Target, a hypoxanthine phosphoribosyltransferase from Bdellovibrionota: MSVLKYFLFLEEIVMINEEVVMNDIYKFPSDFVSAQFVKYIEQSEIENITKSLAATLNERYKGEELVIIGALKGSLLFLSDLLKHLQNIKVYVDFVHLNSVGRDKESHGTITLNKDIKTNVMGKNVLIVEEIVDTGRALHFLKSRIQQSSPRSVELLTLFDKPYKRVVPLKPDYIGKQIDDQFIIGYGLDLEEYGRNISDIYYLKYPN

Starting binder: SEEMRRLEAALKRYFREYLRAAFKKIRLEREARRGGGTEEQRRKIERLEELLEKMVVEMRAIIAEMAKLEQ

Structure prediction before any mutation:
């Protein structure tokens, strides 16, 4: 009886095709996607968390230089909003774009750089900014790479954290909100580029 | 039961991965039509189709195991 709901859900998701996705791919929701995704965290809560993180950074780095490195593409919206609340810090902004070849098991988890930073971080405080940390592999790689350039410090900030997903010994220094094991889109987060420009966070609804 | 919860978590992970693979296949199919469709693109699409089929088999097996536990 209760297992029937999973069987029916499976039959529904195997029906996903180009026509369903293309009807609304850039306008959330589509008929299928809106039925499967439920609003989880509103932009107003994200803004409050962002202001709180900024207040912490403003105190921690008061009067100092700070190189902020955003991890593309997912951190774009969050980093933009975070920057607007920083005060009394000499801020330099740069970006990395990592390509994870290891998302499938065949590639054994190789991480490559599509775009590296150009800012000289030697002797400077560095803050790496992510929108979400789960396994921590990409952030661990990036932190190690930055440390090789002899910065004064390297700290890690994330809007969302899924610590139960960790596979490396990594702990972010600043965490906006710890979230459950939910598949989320919105505010820079995506399903194959779908959902990035949605202001709120949505999660995938499983059958009840 | 704890085994039911473990099976449910595994099934939810498969649902997420299936959605990712399905959306990726759709995107690649669109790119292949627009760009004239290379042999490399066709191979990627075929591998995704095979992966999706395997995922369906695995998810059905998990559901069947869950059904046995309900008895």
């Amino acid at each position: 009886m209760s297992v029937l709901k999973y069987f029916l859900f499976l039959e529904e998701i195997v029906m996903i095709n180009e026509e369903v996705v293309m009807n609304d791919i850039y306008k959330f929701p589509s008929d299928f996607v809106s039925a499967q995704f439920v609003k989880y965290i509103e932009q107003s809560e994200i803004e409050n968390i962002t202001k709180s993180l900024a207040a912490t950074l403003n105190e921690r780095y008061k009067g100092e230089e700070l190189v902020i490195i955003g991890a593309l593409k997912g951190s774009l919206l969050f980093l933009s909003d975070l920057l607007k609340h920083l005060q009394n810090i000499k801020v330099y902004v740069d970006f990395v774009h990592l390509n994870s070849v290891g998302r499938d098991k065949e590639s054994h988890g190789t991480i490559t750089l599509n775009k590296d930073i150009k800012t000289n971080v030697m002797g400077k405080n560095v803050l790496i900014v992510e929108e979400i940390v789960d396994t921590g592999r990409a952030l661990h790689f990036l932190k190690s790479r930055i440390q090789q350039s002899s910065p004064r410090s390297v700290e890690l900030l994330t809007l969302f954290d899924k610590p139960y997903k960790r596979v490396v010994p990594l702990k972010p220094d600043y965490i906006g909100k710890q979230i459950d094991d939910q598949f989320i889109i919105g505010y820079g987060l995506d399903l194959e580029e779908y959902g990035r420009n949605i202001s709120d966070i949505y999660y995938l609804k499983y059958p009840n | 039961s704890e085994e039911m919860r473990r099976l449910e978590a595994a099934l939810k992970r498969y649902f997420r991965e299936y959605l990712r693979a399905a959306f990726k296949k759709i995107r690649l199919e669109r790119e292949a039509r627009r760009g004239g469709g290379t042999e490399e693109q066709r191979r990627k699409i075929e591998r995704l189709e095979e992966l999706l089929e395997k995922m369906v088999v695995e998810m059905r097996a998990i559901i069947a195991e869950m059904a046995k536990l309900e008895q």

The site combined a helical, largely hydrophobic stretch near the target's N-terminus with loop residues such as F183, L191, E192 and Y206. The binder's first helix made most of the contacts, and its second lay against the target's N-terminal helix. All structures and outcomes here were computed, not measured, so real binding may differ.

## Step 1: L19→I

Binder L19, in the first helix, touched target I13 and L204. L19→I made predicted binding stronger and was carried forward. Isoleucine kept both contacts and added target I16 and L191, so its branching probably suited this hydrophobic patch.

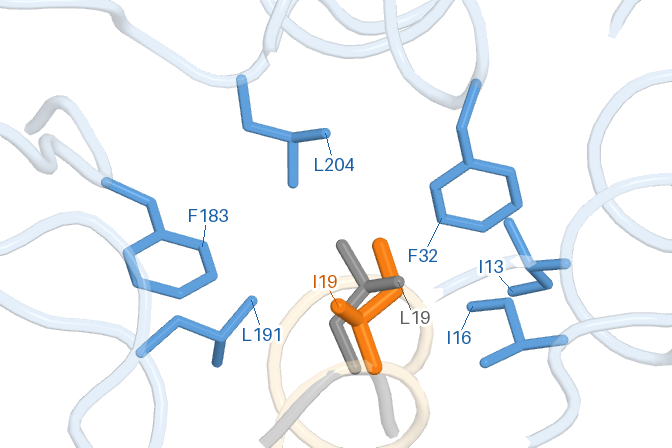
L19→I among target I13, I16, L191 and L204, with the old side chain gray, the new one orange and target residues blue. Dashes in these pictures mark polar contacts in a single prediction; the discussion ignores those that don't recur across predictions.

## Step 2: F15→H

Binder F15, also in the first helix, lay against target Y6, F9, L10, I13 and Y206. Set against the best design so far, F15→H had inferior predicted binding. The binder docked differently, with histidine against target F9, F28 and F32. A smaller, polar ring probably fitted the original pocket poorly.

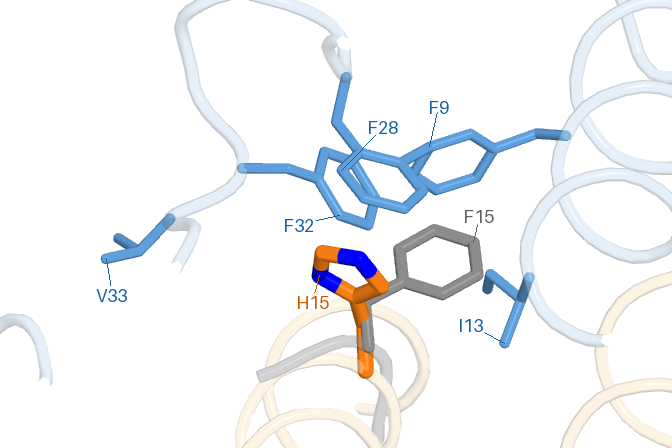
F15→H near target F9, F28 and F32, with the old binder overlaid on the new pose.

## Step 3: E70→D

Binder E70, ending the second helix, hydrogen-bonded to the target backbone at S2 and V3. E70→D loosened modelled binding. Aspartate only grazed target M1, S2 and V3, apparently too short for those bonds.

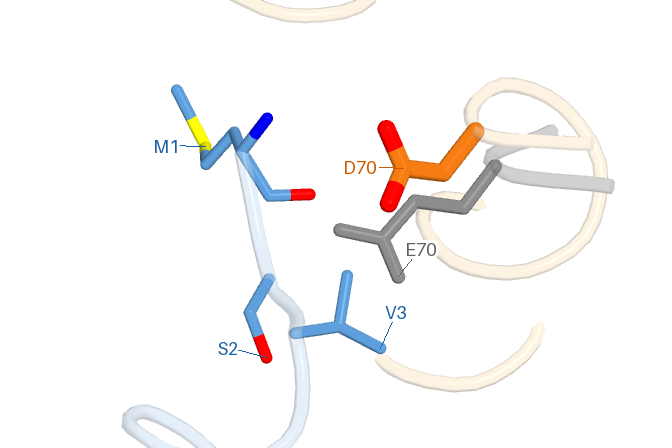
E70→D beside target M1, S2 and V3.

## Step 4: I26→R

Binder I26, further along the first helix, rested on target N17, E18 and V21. With I26→R, the predicted verdict worsened. Arginine touched only target V20, and binder I19 and A22 lost target I16. A long, charged chain seemed a poor substitute for compact packing.

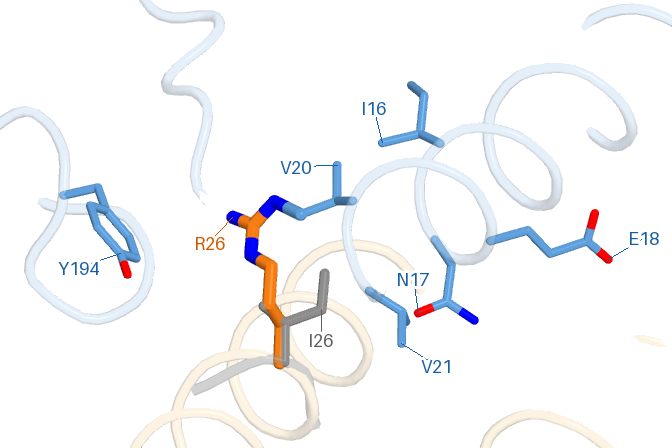
I26→R near target N17, E18, V20 and V21.

## Step 5: R33→Y

Binder R33, late in the first helix, formed a salt bridge with target E18. Predicted engagement was greatly reduced by R33→Y. Tyrosine found no lasting partner and the binder shifted, suggesting that the charge pair had anchored this end.

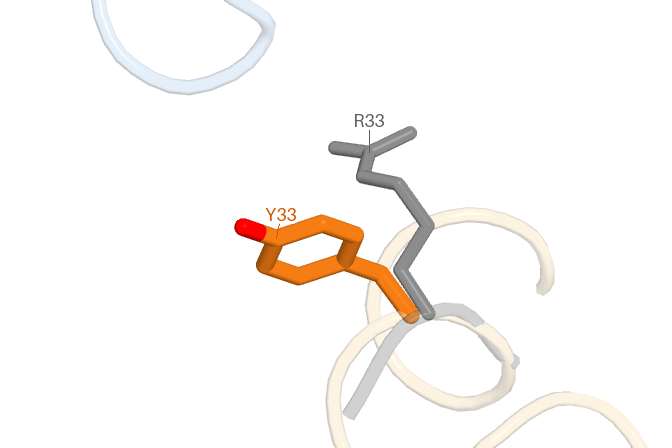
R33→Y, with the old binder overlaid on the new pose and no target residue close enough to draw.

## Step 6: F15→W

Binder F15 sat among target Y6, F9, L10, I13 and Y206. F15→W made predicted binding much weaker. Tryptophan gained target L204 but lost Y6 and L10, while the binder moved and its I19 lost three partners. The ring was probably too bulky.

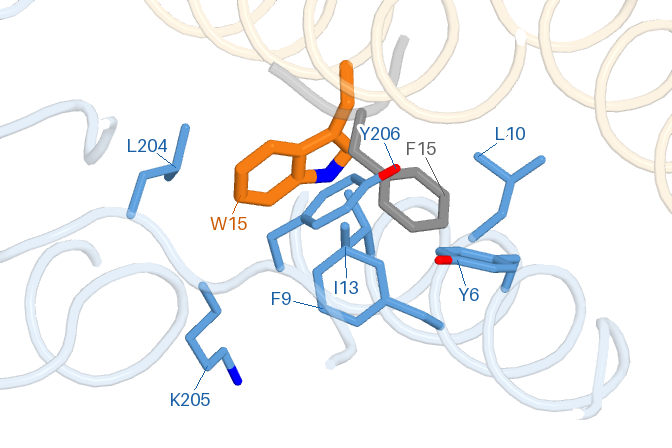
F15→W among target Y6, F9, L10, I13, L204 and Y206.

## Step 7: I26→Y

Binder I26 contacted target N17, E18 and V21. The I26→Y variant proved inferior in modelled binding to the best design so far. Like arginine, tyrosine met only target V20, and binder I19 lost target I13 and I16. Large side chains apparently disturbed the neighbouring fit.

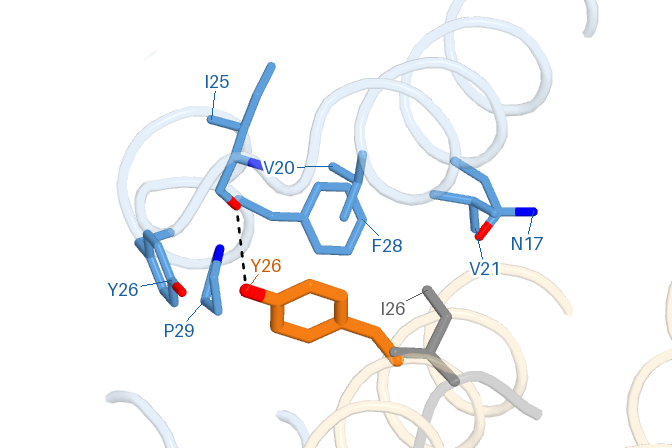
I26→Y near target N17, V20 and V21.

## Step 8: F23→Y

Binder F23, midway along the first helix, nestled among target I16, V21, F32, L191, E192 and Y194. F23→Y greatly loosened predicted binding. The variant could not be placed reliably, so its contacts were unknown. The added hydroxyl may have been costly to bury.

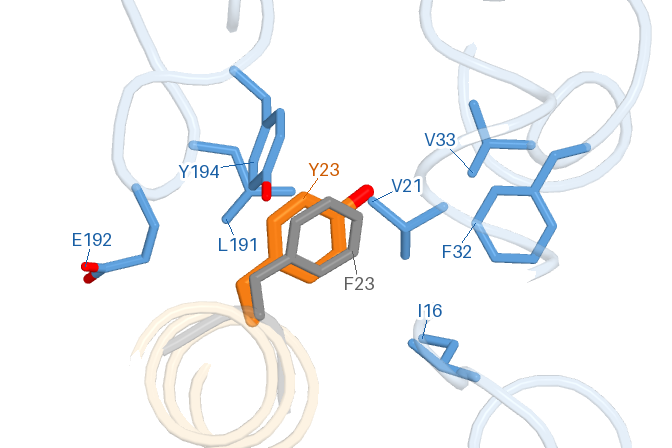
F23→Y overlaid on the earlier pose, among target I16, V21, F32 and L191.

## Step 9: R30→V

Binder R30, a turn before R33, touched target M22 and formed a salt bridge with E18. The computed verdict on R30→V was far worse. Valine made no consistent contact, the binder shifted, and its F23 lost target I16 and V21. Both reach and charge probably mattered.

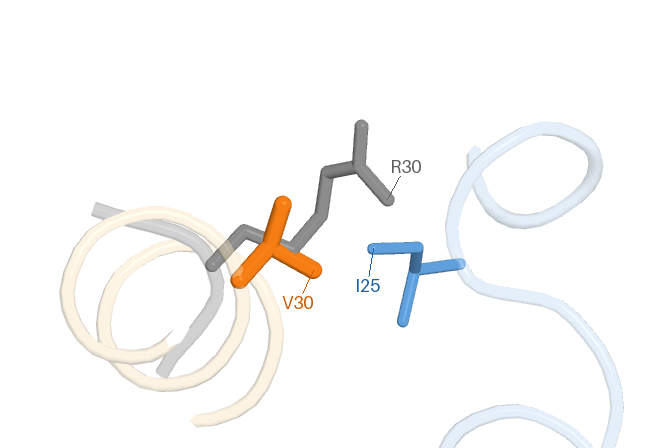
R30→V near target I25, with the old binder overlaid on the new pose.

## Step 10: R16→E

Binder R16, in the first helix, touched target F183 and formed a salt bridge with D181. Predicted engagement was greatly improved by R16→E, which was carried forward with I19. Glutamate kept the F183 contact but sat near the like-charged D181, normally a penalty. Binder R13, however, now paired with D181, and that rearrangement may explain the gain.

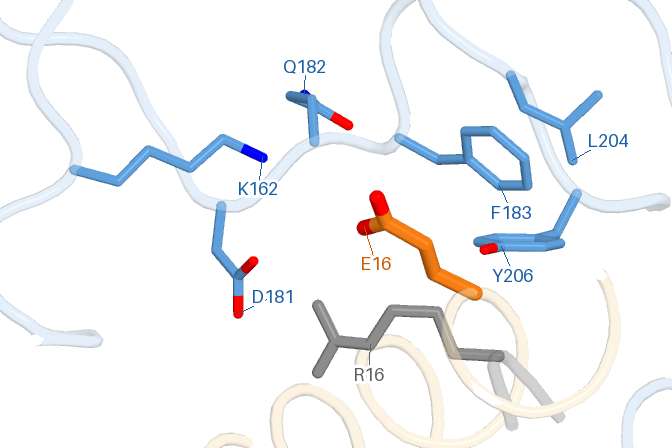
R16→E near target K162, D181 and F183.

## Step 11: E16→D

Binder E16 lay against target F183, close to D181. E16→D made predicted binding much weaker. Aspartate kept F183 and hydrogen-bonded to target Y206, but binder R13 lost D181 and binder K12 lost target Y6. Negative charge alone was not enough, so glutamate's length probably counted.

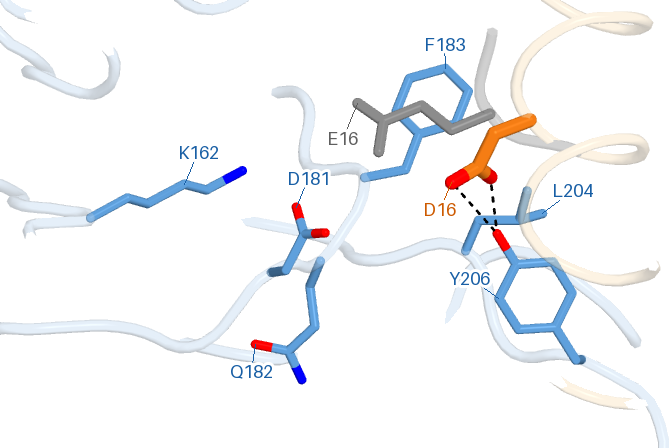
E16→D near target D181, F183 and Y206.

## Step 12: E16→K

Binder E16 bordered target D181 and F183. Compared with the best design so far, E16→K had inferior computed binding. Lysine still touched F183 but approached target K165, and binder R13 again lost D181. Repulsion may have contributed, since the starting arginine had also been near K165.

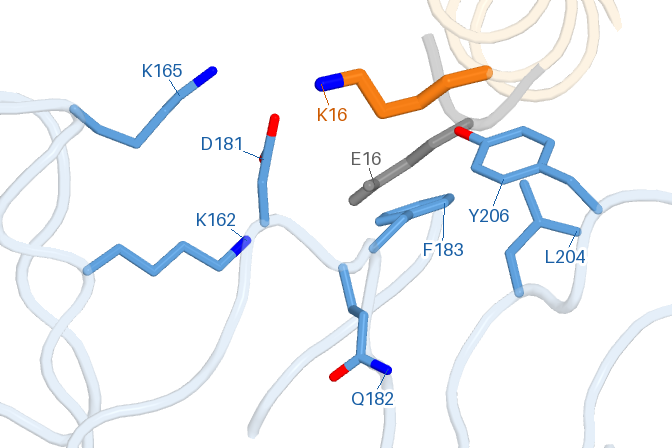
E16→K near target K165, D181 and F183.

## Step 13: F23→R

Binder F23 touched target I16, V21, F32, L191 and E192. F23→R loosened modelled binding severely. As with tyrosine, no trustworthy placement emerged. Despite the nearby E192, this mostly hydrophobic pocket seemed intolerant of polar groups.

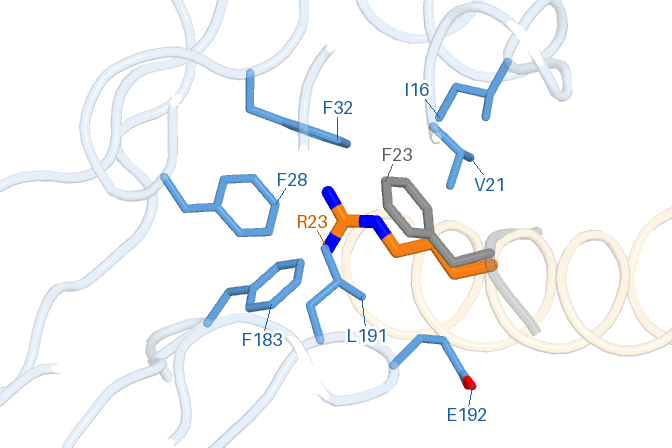
F23→R overlaid on the earlier pose, among target I16, V21, F32, L191 and E192.

## Step 14: I19→L

Binder I19 now contacted target F9, I13, F32, F183 and L191. With I19→L, which restored the original residue, the predicted verdict worsened sharply. Leucine exchanged target F9 and F32 for L204, and binder R13 lost D181. As in step 1, isoleucine's shape seemed the better fit.

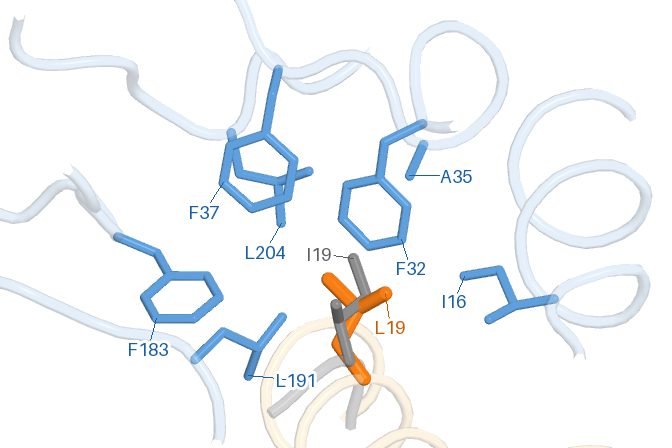
I19→L near target F32, F183, L191 and L204.

## Step 15: K24→L

Binder K24, in the first helix, lay against target E192. Predicted engagement fell steeply with K24→L. Leucine kept that contact, but binder R13 lost its salt bridge to target D181. The acidic E192 may prefer a positive neighbour, though the local contacts did not explain so large a drop.

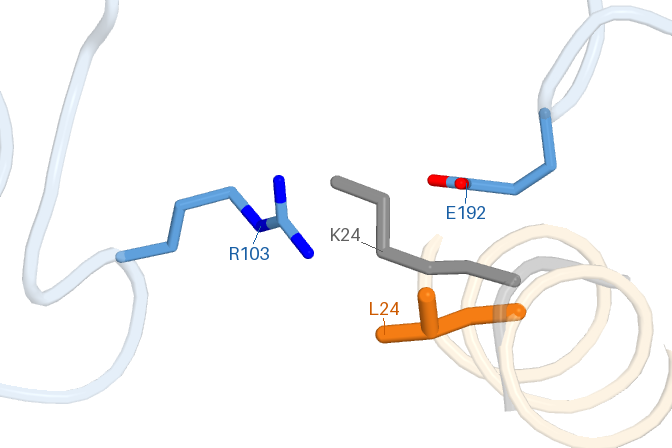
K24→L near target R103 and E192.

## Step 16: F15→M

Binder F15 still touched target Y6, F9, L10, I13 and Y206. F15→M made predicted binding much weaker. Methionine reached all the same residues, so those contacts did not explain the result. A flexible chain may fill this aromatic pocket less well than a flat ring.

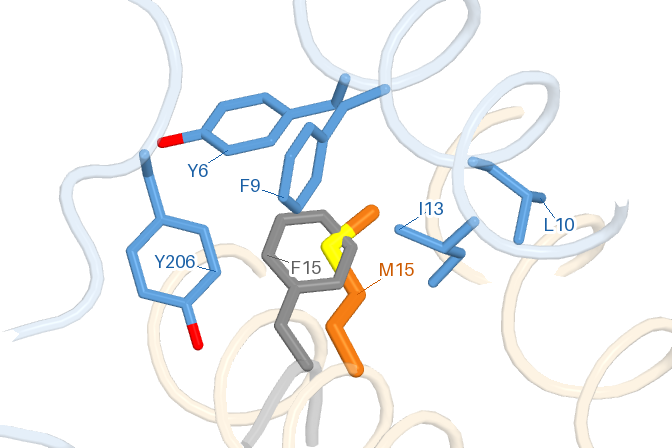
F15→M among target Y6, F9, L10, I13 and Y206.

## Step 17: F15→S

Binder F15 bridged the target's N-terminal helix and Y206. Against the best design so far, F15→S was far inferior in modelled binding. Serine retained only target F9, probably leaving a cavity, and binder K12 replaced R13 as the partner of target D181.

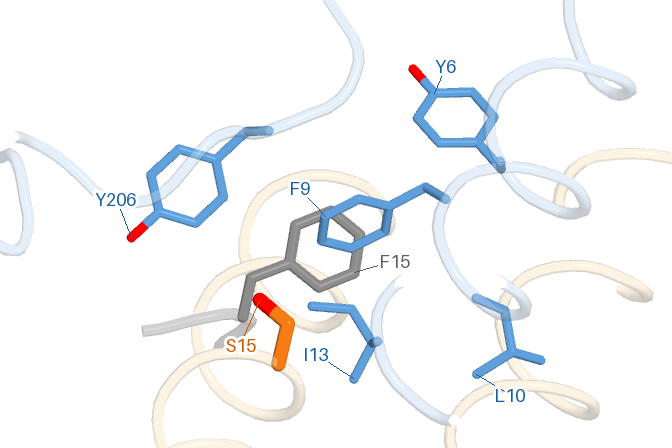
F15→S among target Y6, F9, L10, I13 and Y206.

## The final design

The best design overall carried R16→E+L19→I and had far stronger predicted binding than the start, with a confidently modelled interface.

Final binder: SEEMRRLEAALKRYFEEYIRAAFKKIRLEREARRGGGTEEQRRKIERLEELLEKMVVEMRAIIAEMAKLEQ

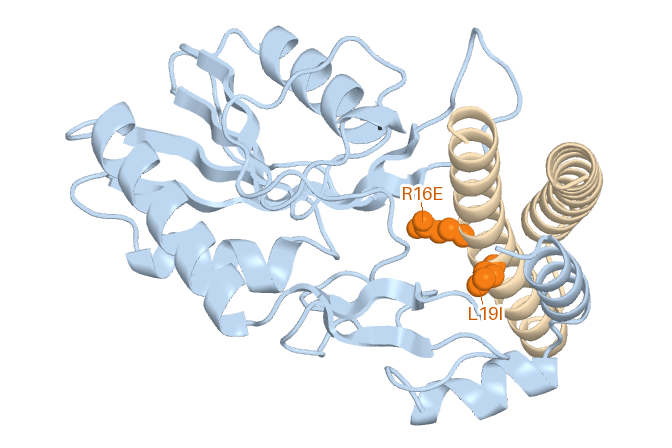
The final complex, with the target pale blue, the binder pale orange and the side chains of R16→E+L19→I as orange spheres.

## What the target wants

The predictions favored a closely fitted hydrophobic stripe along the binder's first helix. Phenylalanine suited position 15, against target Y6, F9, L10, I13 and Y206, and position 23, against target I16, V21, F32 and L191. Isoleucine suited position 19, near target I13 and F183, and position 26, near target V21.

Around this stripe, they favored arginines at binder 30 and 33 for target E18, lysine at 24 beside target E192, and glutamate at 70 to reach the target's N-terminal backbone. Glutamate was preferred at binder 16, against target F183, where it coincided with binder R13 pairing with target D181.

The predictions argued against resizing F15 or removing its ring, polar groups at 23, large side chains at 26, and uncharged replacements at 24, 30 or 33. Even close substitutes, aspartate at 16 or 70 and leucine at 19, weakened modelled binding.